# Shaping a minibinder against a Legionella Sel1 repeat protein

The target is a Sel1 repeat family protein from Legionella antarctica, or possibly one domain of it: MPCWEQPKKQALRSKELQKLEKTDQSDRANYFKLSEKGKIKIALADLKRRQRVGEIFGEGCFKTAADFRAAALIYQHGEIPDHFYQAFVWANRAVQLGDKNQKQMAALAIDRYLVSIGHKQLFSSQAKIIPNKNGCFCMQQSEKRVPGHFIKEYGALSVKERYALYKKSFNQDKNCTLKECSEELKPTPRGTIPGFW

The starting design is an 86-residue minibinder: MKFTKEEKRIIFLKFLDKGFKKLIEKYKNSGISAEEFKDEIISFLKSAKDLFHFALDDPDGDEVLKLLLKNGGSSFFFLINNDIPI

On one side of the site, a target helix presents hydrophobic I40, A43, L44 and L47, bordered by charged E36, K37, K41 and K48. The binder's second, third and fourth helices cover this face. Its tail reaches target strand residues A127 and I129, while the loop after its first helix meets target E183 and E184.

All structures and effects on binding are computed and have not been tested experimentally.

## Variant 1

Changing E to I at position 36 and E to P at position 40 has a strongly detrimental predicted effect on affinity. In the starting design's second helix, E36 hydrogen-bonds to target S182 and E40 grazes target P131. The variant cannot be placed reliably. Isoleucine cannot make that side-chain bond, and proline may disrupt the helix.

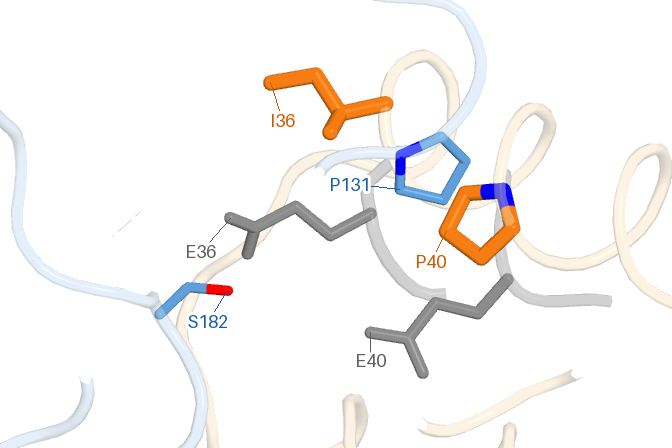
E to I at position 36 and E to P at position 40 near target P131 and S182, with old side chains gray, new ones orange and target residues blue. Throughout, dashed lines are the polar contacts of just the one model drawn; the description keeps to bonds found in a majority of the models.

## Variant 2

If we change V to Y at position 64 and S to N at position 75, predicted binding falls sharply. Binder Y64, in the third helix, still meets target L44, and N75, in the fourth, picks up target I80. However, binder F76 loses target A43, L44 and E79, suggesting that the fourth helix shifts.

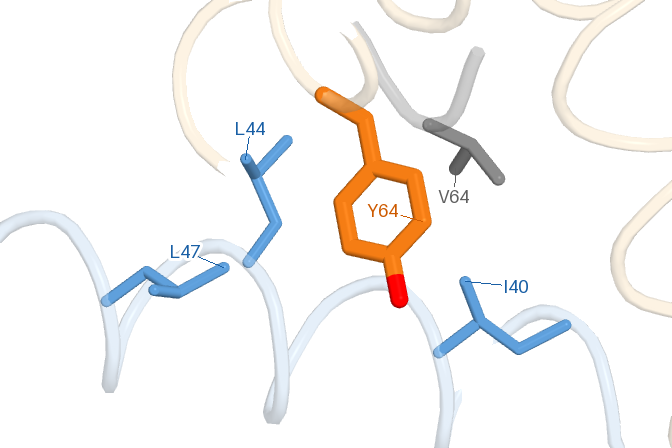
V to Y at position 64, beside target I40, L44 and L47.

## Variant 3

With S to D at position 30 and D to M at position 58, modelled binding is severely impaired. Both are loop positions: binder S30 shares a backbone hydrogen bond with target E184, and D58 pairs with target K37 and K41. No dependable pose emerges. Plausibly, aspartate repels the target's acidic loop while methionine forfeits the salt bridges.

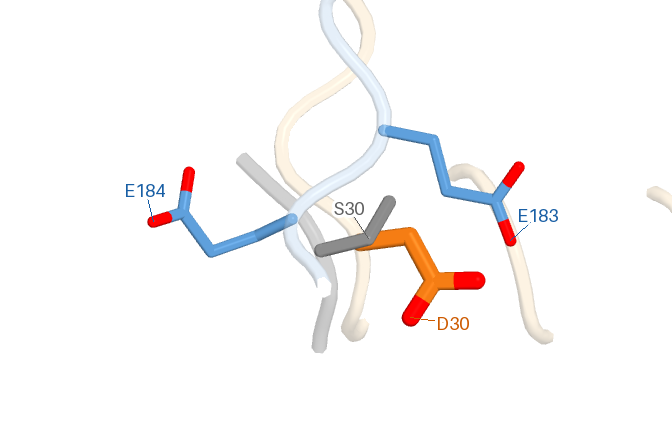
S to D at position 30, beside target E183 and E184.

## Variant 4

For K to P at position 26 and E to L at position 36, the predicted verdict is much weaker binding. Binder P26, in the first helix, touches target E183 without lysine's salt bridge, and L36 drops the bond to target S182. Binder S30 and I32 also let go, so this edge appears to peel away.

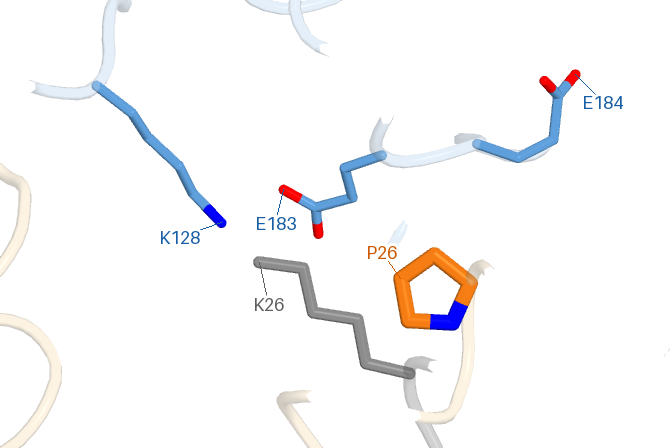
K to P at position 26, with target K128, E183 and E184.

## Variant 5

The expected effect of E to P at position 36 and L to V at position 79 is a large loss of affinity. Originally, binder E36 bonds to target S182, and L79, in the fourth helix, brushes target E36 and I40. The new placement is uncertain, perhaps because both replacements suit helices poorly.

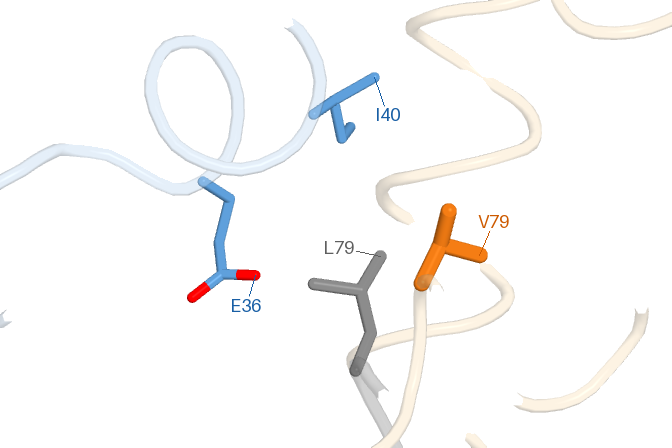
L to V at position 79 near target E36 and I40, with the variant superposed on the earlier pose.

## Variant 6

If the binder takes D to E at position 39 and E to M at position 63, computed binding goes down. Its second helix gains a hydrogen bond from E39 to target N132. In its third, M63 lies against target L44 and K48 but gives up the K48 salt bridge. That loss, with a broken bond between binder I84 and target R112, may outweigh the gains.

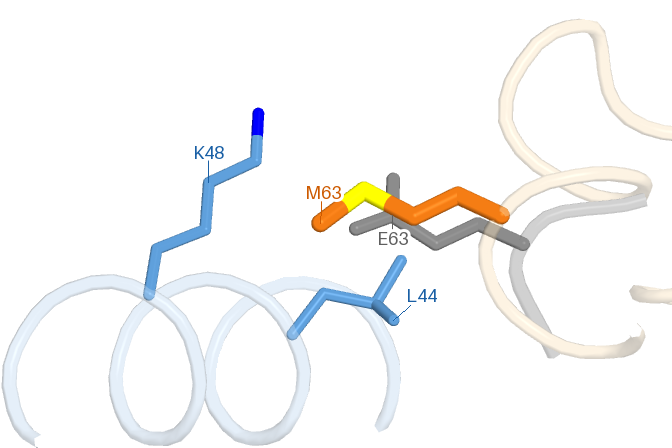
E to M at position 63, beside target L44 and K48.

## Variant 7

Under E to W at position 36 and E to R at position 63, predicted binding is badly impaired. The original glutamates engage target S182 and K48, respectively. Without a trustworthy pose, we can only infer that tryptophan is too bulky or that arginine repels the lysine.

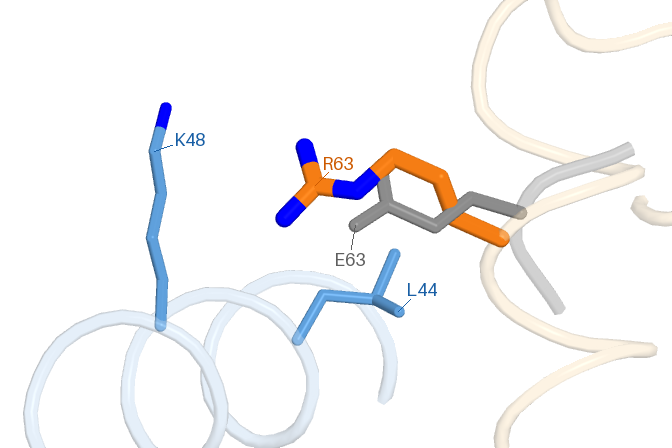
E to R at position 63, beside target L44 and K48.

## Variant 8

The computed verdict on V to Y at position 64 and S to K at position 74 is weaker binding. Binder Y64 reaches target L47 as well as L44, and K74 meets target I80 where serine skimmed target E79. Despite other gains, binder F76 loses the same contacts as in variant 2. The shared tyrosine may be the cause, though it is never tested alone.

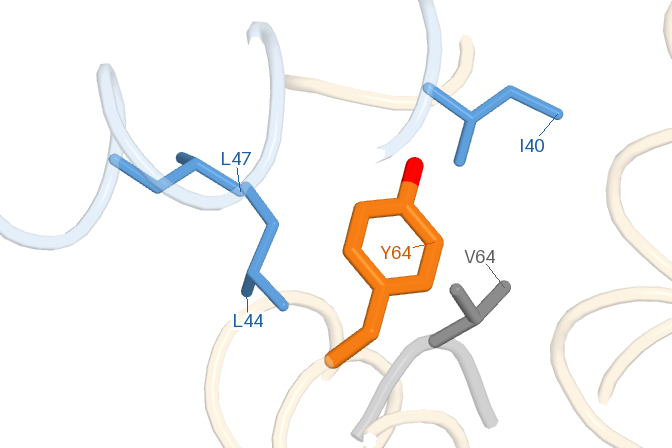
V to Y at position 64, with target I40, L44 and L47.

## Variant 9

Changing V to N at position 64 and N to F at position 82 is predicted to be very detrimental to affinity. Binder V64 rests on target L44, and the tail's N82 pairs its backbone with target I129. The variant has no convincing placement. Polar asparagine probably suits the leucine poorly, and phenylalanine might crowd the tail.

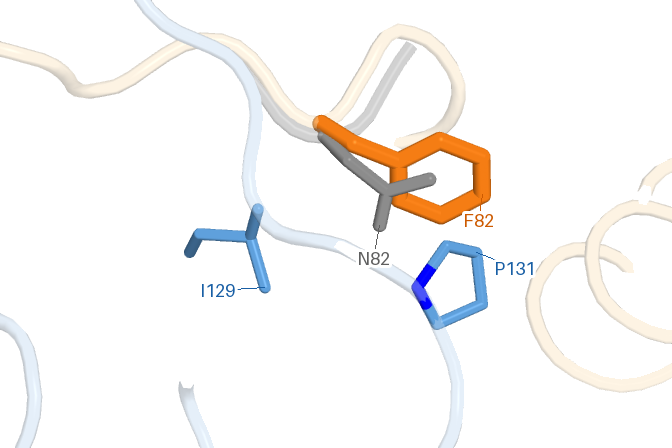
N to F at position 82, beside target I129 and P131.

## Variant 10

If we apply D to F at position 60 and F to L at position 78, expected binding drops steeply. Binder D60, in a loop, forms a salt bridge with target K41, and F78 touches target A43. Losing the charge pair may matter, but the new pose is too uncertain to tell. The starting design remains the running best.

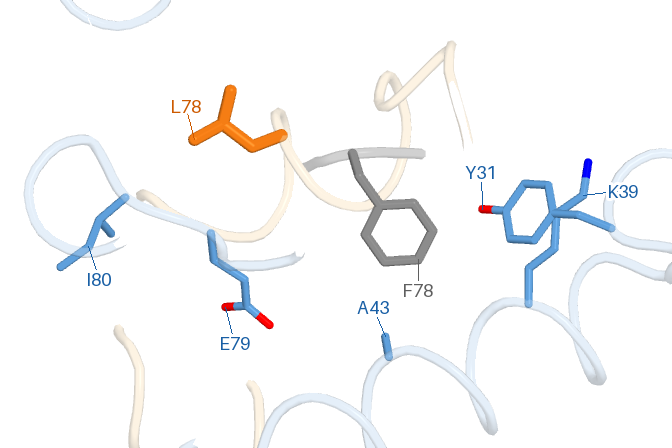
F to L at position 78, with target Y31, K39, A43, E79 and I80.

## Variant 11

With S to W at position 47 and D to A at position 50, modelled binding is improved. In the binder's second helix, S47 has no lasting contact, whereas tryptophan reaches target E36 and K39. Alanine keeps aspartate's contact with target E36 while removing a like charge. Added packing, reduced repulsion or both could explain the gain. Both edits enter the running best.

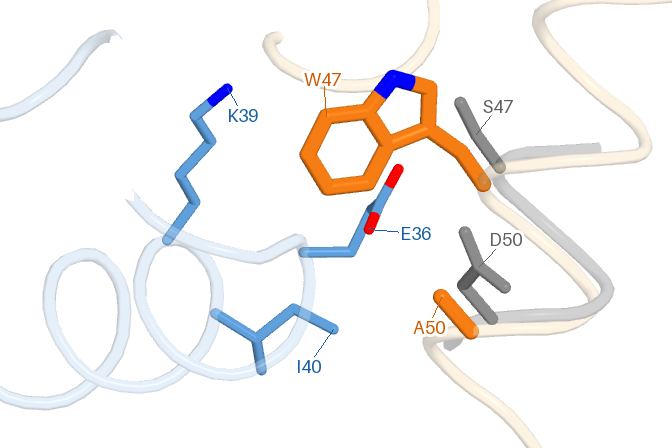
S to W at position 47 and D to A at position 50, with target E36, K39 and I40.

## Variant 12

For D to E at position 58 and S to T at position 75, the predicted verdict is stronger binding. Binder E58 lies along target K37 and keeps that salt bridge, though not the one to K41. Binder T75 turns a glancing contact with target E79 into packing and a hydrogen bond. Binder S74 also bonds to that glutamate, and L79 settles against target K39 and I40, suggesting a better seated fourth helix. Both edits carry forward.

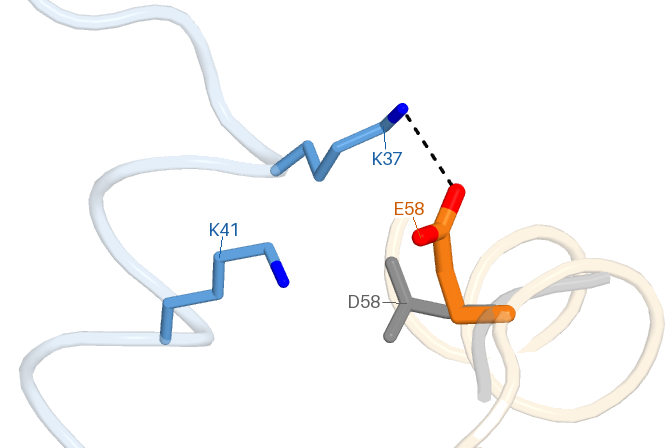
D to E at position 58, beside target K37 and K41.

## Variant 13

From F to N at position 78 and L to K at position 79, essentially no effect on affinity is expected. Binder F78 now only skims target G78, and asparagine makes no stable contact. Binder K79 trades target K39 and I40 for contacts including a salt bridge to target D46, but approaches the target's positive R28 and R50. Hydrogen bonds to target E79 and I129 disappear, so gains and losses may cancel. Neither edit is kept.

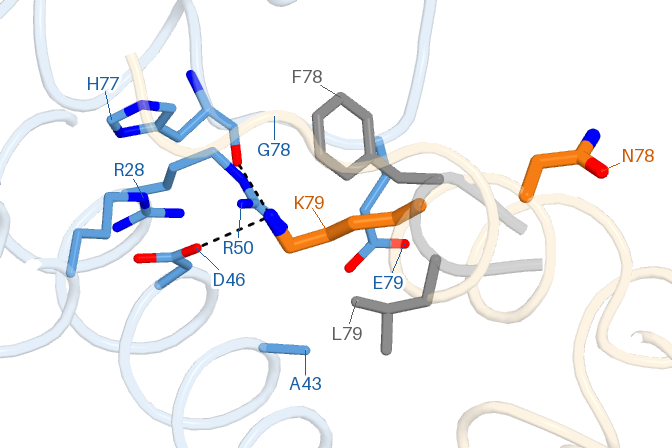
F to N at position 78 and L to K at position 79 near target R28, D46, R50 and G78, with the old binder superposed on the new pose.

## Variant 14

If we change F to L at position 54 and I to V at position 84, predicted binding goes up. Binder L54, in the second helix, keeps target K37, I40 and K41 but releases L44. In the tail, V84 gives up target R112 and Y166, gaining a backbone hydrogen bond with target A127 and contact with K128. Binder E58 also bridges to target K41. Smaller side chains may allow closer seating, and both join the running best.

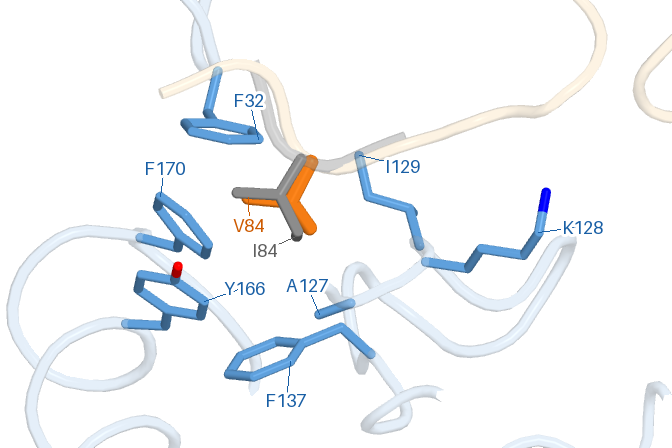
I to V at position 84, with target A127, K128, Y166 and F170 among its neighbours.

## Variant 15

Under G to R at position 31 and E to Y at position 40, computed binding is impaired. Binder Y40 meets target P131 more fully than glutamate does, but R31 loses glycine's faint contact with target S182 and E184. Binder S30 and I32 detach too, perhaps because their loop needs glycine's backbone freedom. The running best is unchanged.

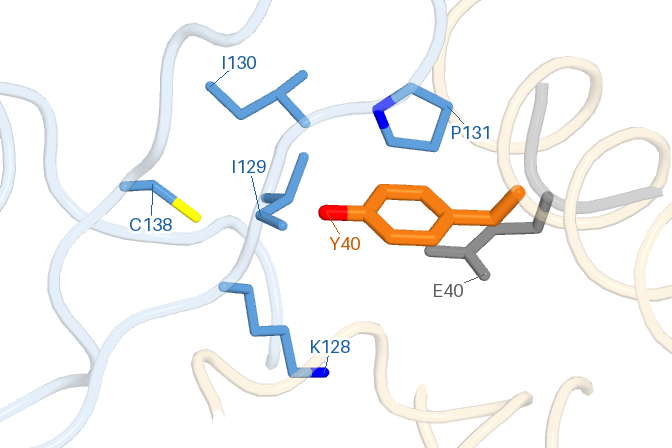
E to Y at position 40, with target K128, I129, I130, P131 and C138.

## The final design

Variant 14 is the overall best, predicted to bind far better than the start: MKFTKEEKRIIFLKFLDKGFKKLIEKYKNSGISAEEFKDEIISFLKWAKALFHLALDEPDGDEVLKLLLKNGGSTFFFLINNDVPI

It combines the edits of variants 11, 12 and 14. These arrive in pairs, so no single edit can take the credit.

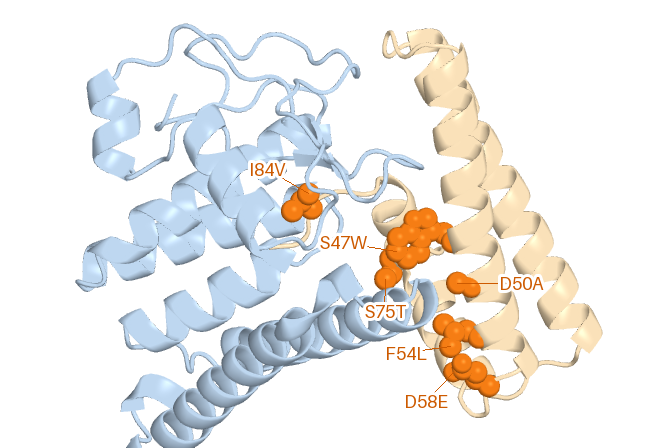
The final complex, with the target pale blue, the binder pale orange and side chains that differ from the start as orange spheres.

## What this target wants

Along the target helix, the predictions favor hydrophobic side chains of fitting size: a large aromatic at binder position 47, leucine at 54 and compact valine at 64, supported by binder L67 and L68. At its charged border, they favor a small neutral residue at binder position 50, facing target E36, and an acid at 58, facing target K37 and K41.

Elsewhere, the models favor small hydroxyl side chains at binder positions 74 and 75 for target E79, and a tail whose N82 and V84 pair backbones with target I129 and A127. They also favor keeping binder S30, G31, I32 and E36 beside the target's S182 to E184 loop.

With the caution that paired edits require, the predictions argue against prolines in the binder's helices, replacing its E36, tyrosine or asparagine at its position 64, and removing the acids that face the lysines of the target helix.